Fitting an antibody Fv to a helical repeat protein from Serratia

A surface that mixes exposed carboxylates with aromatic and aliphatic side chains makes two demands on a binder. Nonpolar groups must be covered closely, while neighbouring charges must either find polar partners or remain in water. Such a site lies on the helices and loops of a leucine rich repeat variant protein from Serratia, approached here by an antibody Fv.

Target sequence: MINSAKEFITLRESDNPDDYHRAIHEDIHADVWDDVIDNHPDMKVWIIANKNVPLRILKKLVNDQNKDVRFSIAMKRKLDFDLFDKLASDEDYSVRLCIARNKKVPTEILKKLSNDHEETIREVANQKLGN

Starting Fv: VH: QVQLQESGPGLVAPSQSLSITCTVSGFILDDDILNWVRQPPGKGLEWLGMIMDDIFTNYNSALKSRLSISKDNSKSQVFLKMNSLHTDDTARYYCARFRPSPRTYWGQGTTLTVSS VL: DIVLTQSPASLSASVGETVTITCRASGNRHNQTAWYQQKQGKSPQLLVYSASKLADGVPSRFSGSGSGTQYSLKINSLQPEDFGSYYCQHRSLPPATFGGGTKLEIK

All structures and binding outcomes described here are computational predictions, not measurements. Numbering is sequential along each chain and follows no antibody scheme. Antibody residues carry the label VH or VL, and unlabelled residues belong to the target. Each mutant is made from, and compared with, the best design so far, called the baseline.

1. VH T57->N alters a CDR-H2 residue whose backbone hydrogen-bonds to target R101. The replacement is predicted to be deleterious, and the baseline stands. The mutant cannot be placed reliably on the target, so its contacts are unknown. Asparagine can make the same backbone bond, which suggests that the β-branched threonine may help hold the local conformation.

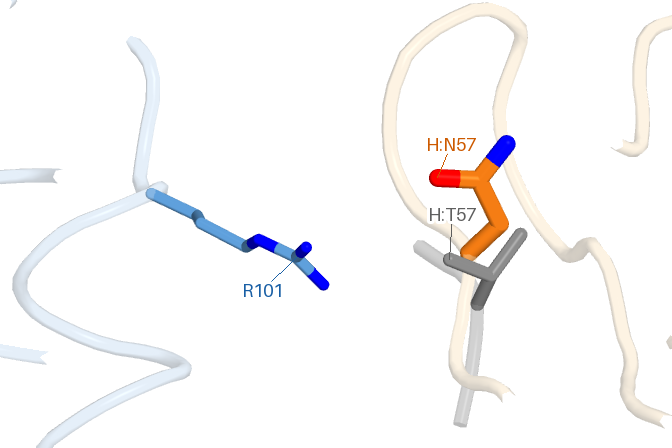
VH T57->N near target R101, with the old side chain in gray, the new one in orange and target residues in blue. The close-ups each come from a single predicted structure, whose polar contacts are dashed; some don't hold up in repeat predictions, and the text doesn't count them.

2. VH D32, in CDR-H1, lies against target Y20 and hydrogen-bonds to it. The replacement VH D32->A is expected to reduce affinity and is not kept. No dependable binding geometry emerges. A carboxylate is a good acceptor for a tyrosine hydroxyl, and a methyl group offers no substitute, so loss of this pairing is a plausible cause.

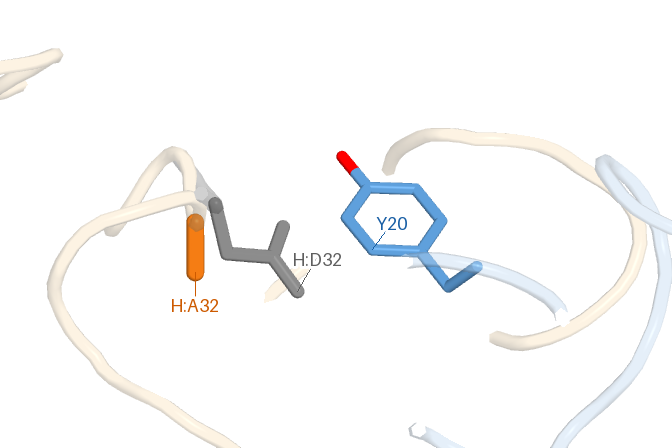
VH D32->A beside target Y20, with the mutant laid onto the baseline pose.

3. This mutant combines VH D32->S, VH F56->W and VL K53->N. The aspartate bonds to target Y20, the CDR-H2 phenylalanine rests on F71 and C98, and the CDR-L2 lysine forms salt bridges with E13 and D42. Predicted binding is reduced, leaving the baseline as it was. The arrangement of the complex becomes uncertain. Serine may be too short to reach Y20 and asparagine cannot form a salt bridge, but the three effects cannot be separated.

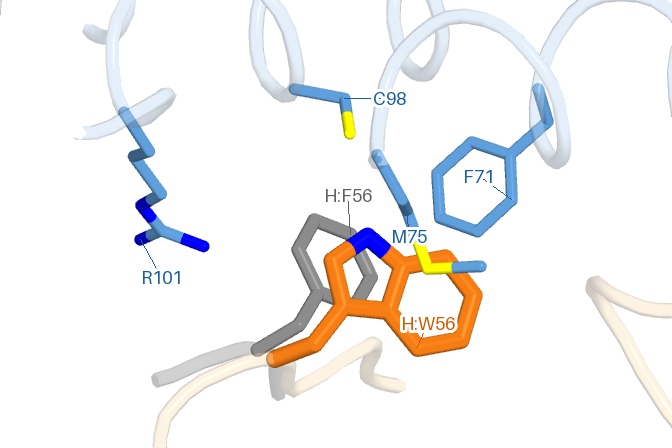
VH F56->W among target F71, M75, C98 and R101, with the mutant laid onto the baseline pose.

4. VH F56->G removes the ring that covers target F71 and C98. The predicted effect is negative, and phenylalanine is retained. The mutant has no well-defined position on the target. Glycine probably leaves this nonpolar patch uncovered, and it may also loosen CDR-H2.

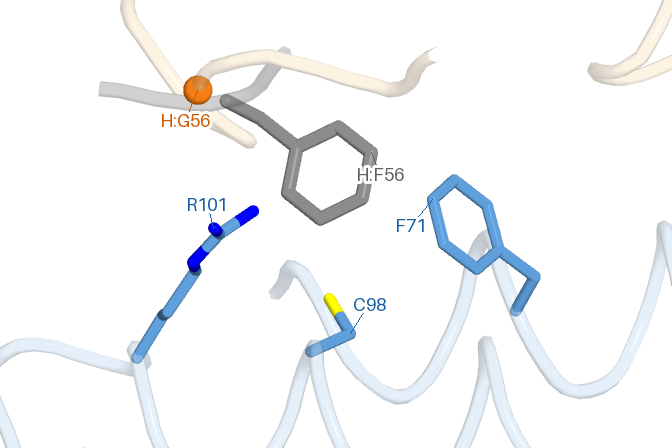
VH F56->G near target F71, C98 and R101, with the mutant laid onto the baseline pose.

5. VL K53->R exchanges one cation for another at the position that bridges target E13 and D42. The replacement is predicted to be neutral, so lysine stays. Arginine pairs with E13 but not D42, and the salt bridge from VL R29 to D68 also disappears. Either basic side chain seems to suit this acidic spot, and a lost salt bridge evidently need not carry a net cost.

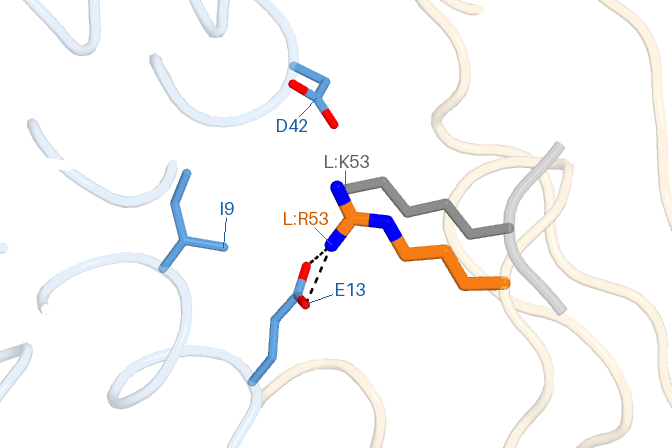
VL K53->R with target I9, E13 and D42.

6. VH R97->K changes a residue at the base of CDR-H3 that has no consistent contact with the target. It is expected to reduce affinity and is discarded. No trustworthy pose is obtained, and the contacts do not explain the result. An indirect effect on the shape of the loop is possible.

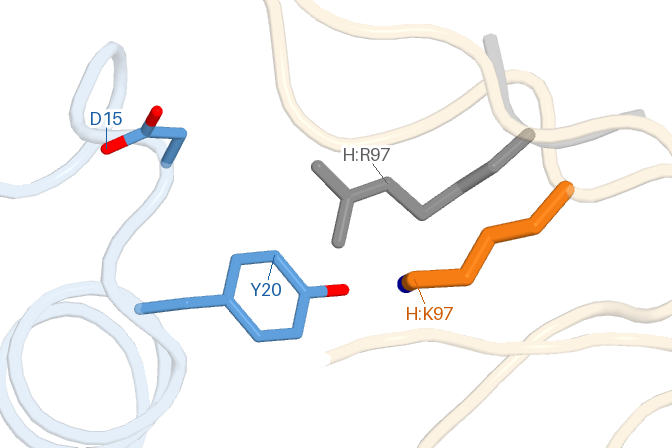
VH R97->K, with target D15 and Y20 drawn.

7. VH F27->Y, VH S101->T and VH Y105->N are made together. The CDR-H1 phenylalanine only grazes target P17. In CDR-H3, the serine lies against E13 and bonds to its backbone, while the tyrosine touches and hydrogen-bonds to D15. The combination is predicted to be deleterious, and none of it is kept. Its placement on the target is unresolved. Threonine might crowd E13, or asparagine might fall short of D15, but no single replacement can be blamed.

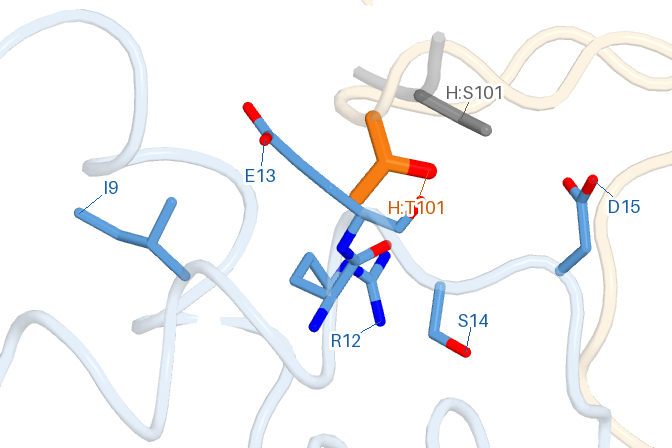
VH S101->T near target R12, E13, S14 and D15, with the mutant laid onto the baseline pose.

8. The replacements VH R103->S, VL R29->L and VL S92->I all involve partners of target aspartates. VH R103 forms a salt bridge with D15, VL R29 forms one with D68 while lying near the like charge of K67, and VL S92 hydrogen-bonds to D68. Predicted binding is reduced, and the baseline holds. No reliable complex is available to inspect. Withdrawing polar partners from both carboxylates at once may be too costly, although the share of each replacement is unknown.

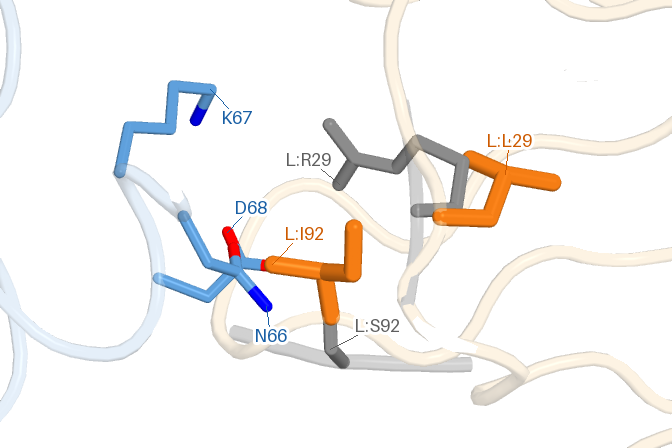
VL S92->I and VL R29->L near target N66, K67 and D68, with the mutant laid onto the baseline pose.

9. Here VH F27->Y accompanies VH R97->Q and VH R99->P. VH F27 brushes target P17, VH R97 makes no lasting contact, and VH R99 lies on Y20 and bonds to the backbone of S14. Predicted binding is essentially unchanged, and the mutant is not adopted. The Fv shifts on the target. VH Y27 meets P17 and Y20, while VH Q97 and VH P99 make no persistent contacts. VH M52 reaches F71, VH R103 reaches Y20, and the VL L93 backbone bonds to K67. Against this, VH R103 and VH Y105 lose their polar bonds to D15, and VL R29 loses its bridge to D68. Gains and losses seem to cancel. Arginine at VH 97 is therefore dispensable in this setting, despite mutant 6.

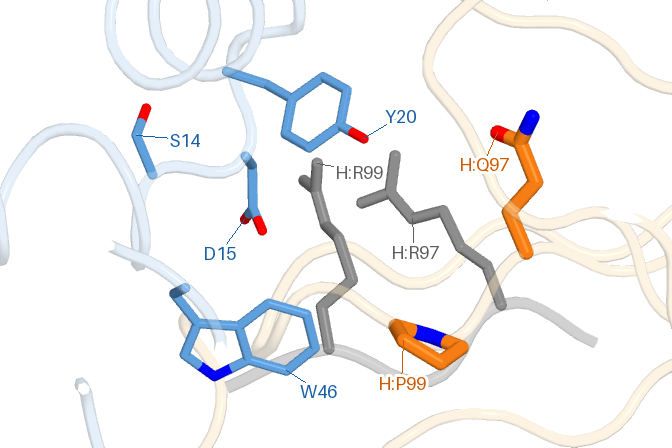
VH R99->P and VH R97->Q with target S14, D15, Y20 and W46.

10. VL P94, in CDR-L3, touches target F71. The replacement VL P94->L is predicted to be beneficial and enters the baseline. Leucine keeps the contact with F71 and extends to D68, although VH D31 loses a hydrogen bond to H25 and VL H30 leaves N66. The longer nonpolar side chain probably covers the surface around the aromatic ring more fully.

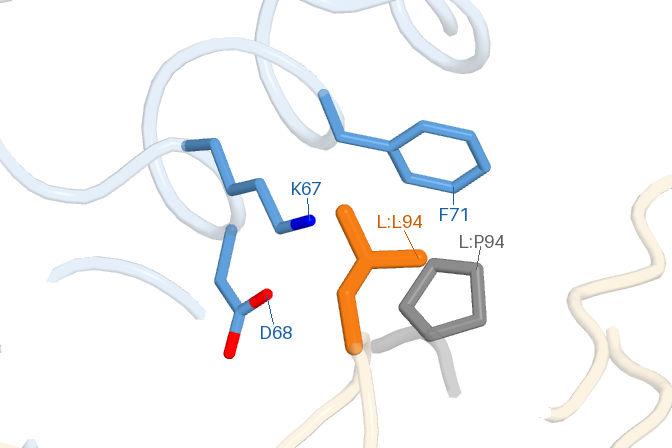
VL P94->L beside target K67, D68 and F71.

11. VH I28->Y changes a CDR-H1 residue that now rests on target P17. It is expected to enhance affinity, and this mutant becomes the baseline. Tyrosine contacts both P17 and H21 and hydrogen-bonds to D18. VH D31 also settles against H21, and VL H30 returns to N66. Aromatic rings associate well with proline and histidine, and the hydroxyl suits the polar edge of the site, which may together account for the gain.

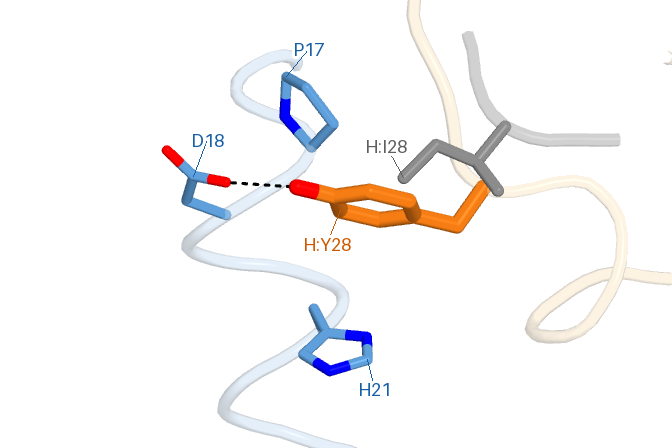
VH I28->Y with target P17, D18 and H21.

12. This mutant carries VH D31->L, VH F56->W and VH S101->A. In the baseline, the aspartate touches target Y20, H21 and I24 and hydrogen-bonds to H21 and H25, the phenylalanine contacts C98, and the serine lies against E13. The predicted effect is positive, and all three are carried forward. VH L31 gives up the histidine bonds but stays on Y20 and I24. VH W56 spreads over F71, L97, C98 and R101, and VH A101 remains against E13. VH R99 now bonds to the backbone of R12, at the price of approaching its positive charge, and VL Q32 bonds to N66. VH I55 leaves K103 and VH P100 leaves M43. Broader nonpolar packing is a reasonable explanation, though no one replacement can be credited. The same tryptophan was present in mutant 3, where its companions or the earlier background may have been responsible for the loss.

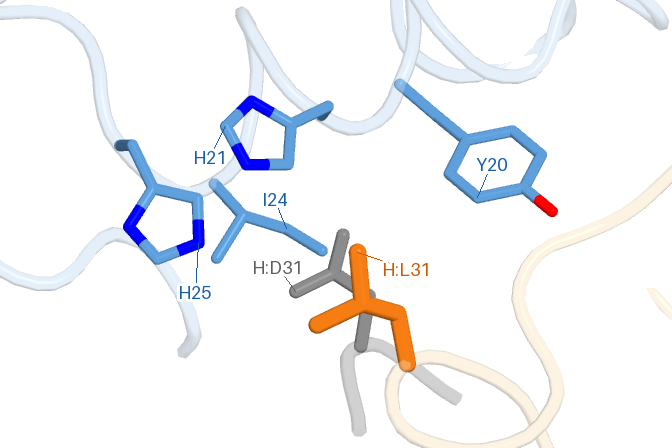
VH D31->L among target Y20, H21, I24 and H25.

13. VH M52->L, VH P100->T and VH R103->K are combined. The CDR-H2 methionine touches target F71 and M75, the CDR-H3 proline touches W46, and the arginine forms a salt bridge with D15. The set is expected to reduce affinity, so the baseline is retained. VH T100 still meets W46, VH K103 still pairs with D15, and VL S50 gains a hydrogen bond to D42. VH L52, however, touches M75 without reaching F71. The longer, more flexible methionine may fit this patch better, but that replacement is not tested alone.

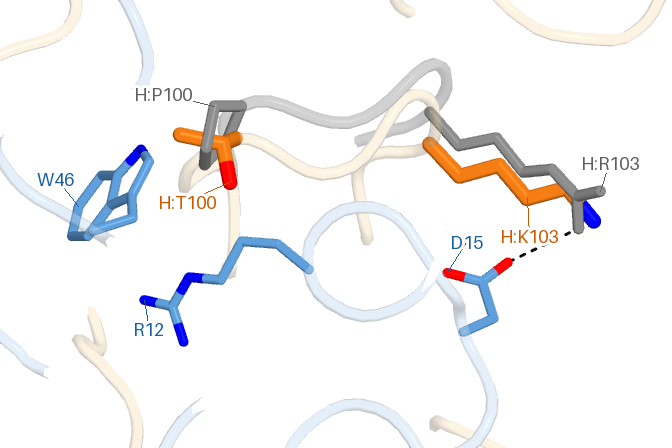
VH P100->T and VH R103->K with target R12, D15 and W46.

14. VH L34->I in CDR-H1, VL R29->L in CDR-L1 and VL P95->S in CDR-L3 change residues that have no regular contact with the target in the current baseline. Predicted binding is improved, and all three are adopted. The new side chains make no regular contacts either. Elsewhere VH Y28 loses its interactions with D18 and H21, and VH L31 moves off I24. The contacts do not account for the gain, which might arise from loop conformation or packing within the Fv.

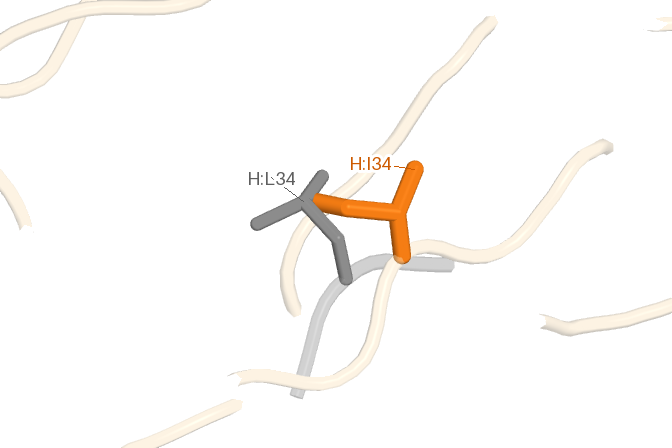
VH L34->I, with no target residue near enough to be drawn.

15. VH P100->T is made alone, with the proline now lying against target E13. The replacement is predicted to be neutral, and proline stays. Threonine touches and hydrogen-bonds to W46, and VL S50 meets D42, but VL S92 loses its bond to D68. These changes may offset one another. The result also suggests that threonine was not the main liability in mutant 13, although the baseline differs.

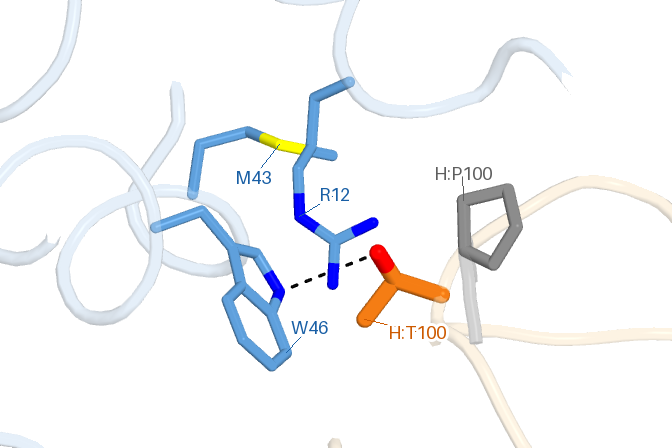
VH P100->T near target R12, M43 and W46, with the baseline Fv laid onto the mutant pose.

The best design overall is mutant 14, which has a confidently modelled interface and is predicted to bind far better than the starting Fv. It carries VH I28->Y, VH D31->L, VH L34->I, VH F56->W, VH S101->A, VL R29->L, VL P94->L and VL P95->S.

Final Fv: VH: QVQLQESGPGLVAPSQSLSITCTVSGFYLDLDIINWVRQPPGKGLEWLGMIMDDIWTNYNSALKSRLSISKDNSKSQVFLKMNSLHTDDTARYYCARFRPAPRTYWGQGTTLTVSS VL: DIVLTQSPASLSASVGETVTITCRASGNLHNQTAWYQQKQGKSPQLLVYSASKLADGVPSRFSGSGSGTQYSLKINSLQPEDFGSYYCQHRSLLSATFGGGTKLEIK

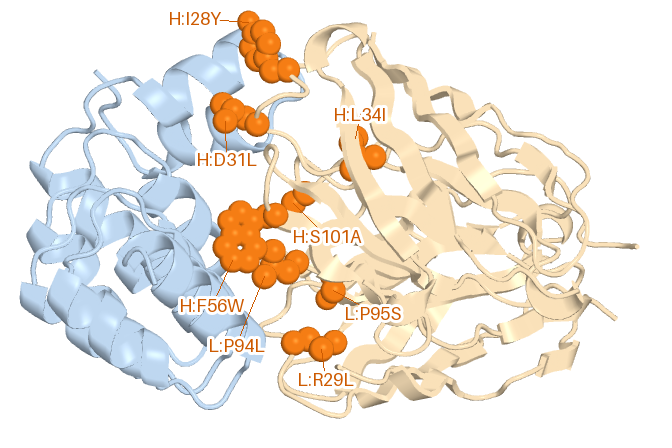
The final complex, with the target in pale blue, the Fv in pale orange and side chains that differ from the start as orange spheres.

For this target, the predictions favor generous nonpolar coverage of two regions. Around F71, L97 and C98, they favor a large aromatic at VH 56, leucine at VL 94 and probably methionine at VH 52, with VL L93 covering nearby V45 and W46. At P17 and Y20, they favor tyrosine at VH 28 and accommodate leucine at VH 31. Only VL L94 and VH Y28 show their predicted benefit as single replacements.

The acidic residues appear to want cations or hydrogen-bond donors: VH R103 and VH Y105 at D15, a basic side chain at VL 53 near E13 and D42, and VL Q32 and VL S92 at D68. Individual polar bonds can be traded, but removing several polar partners together is best avoided. The predictions also disfavor glycine at VH 56, alanine at VH 32, asparagine at VH 57 and lysine at VH 97. The last three were tested only in the starting Fv and make no listed contact in the final interface, so a position should not be assumed free to vary merely because it does not touch the target.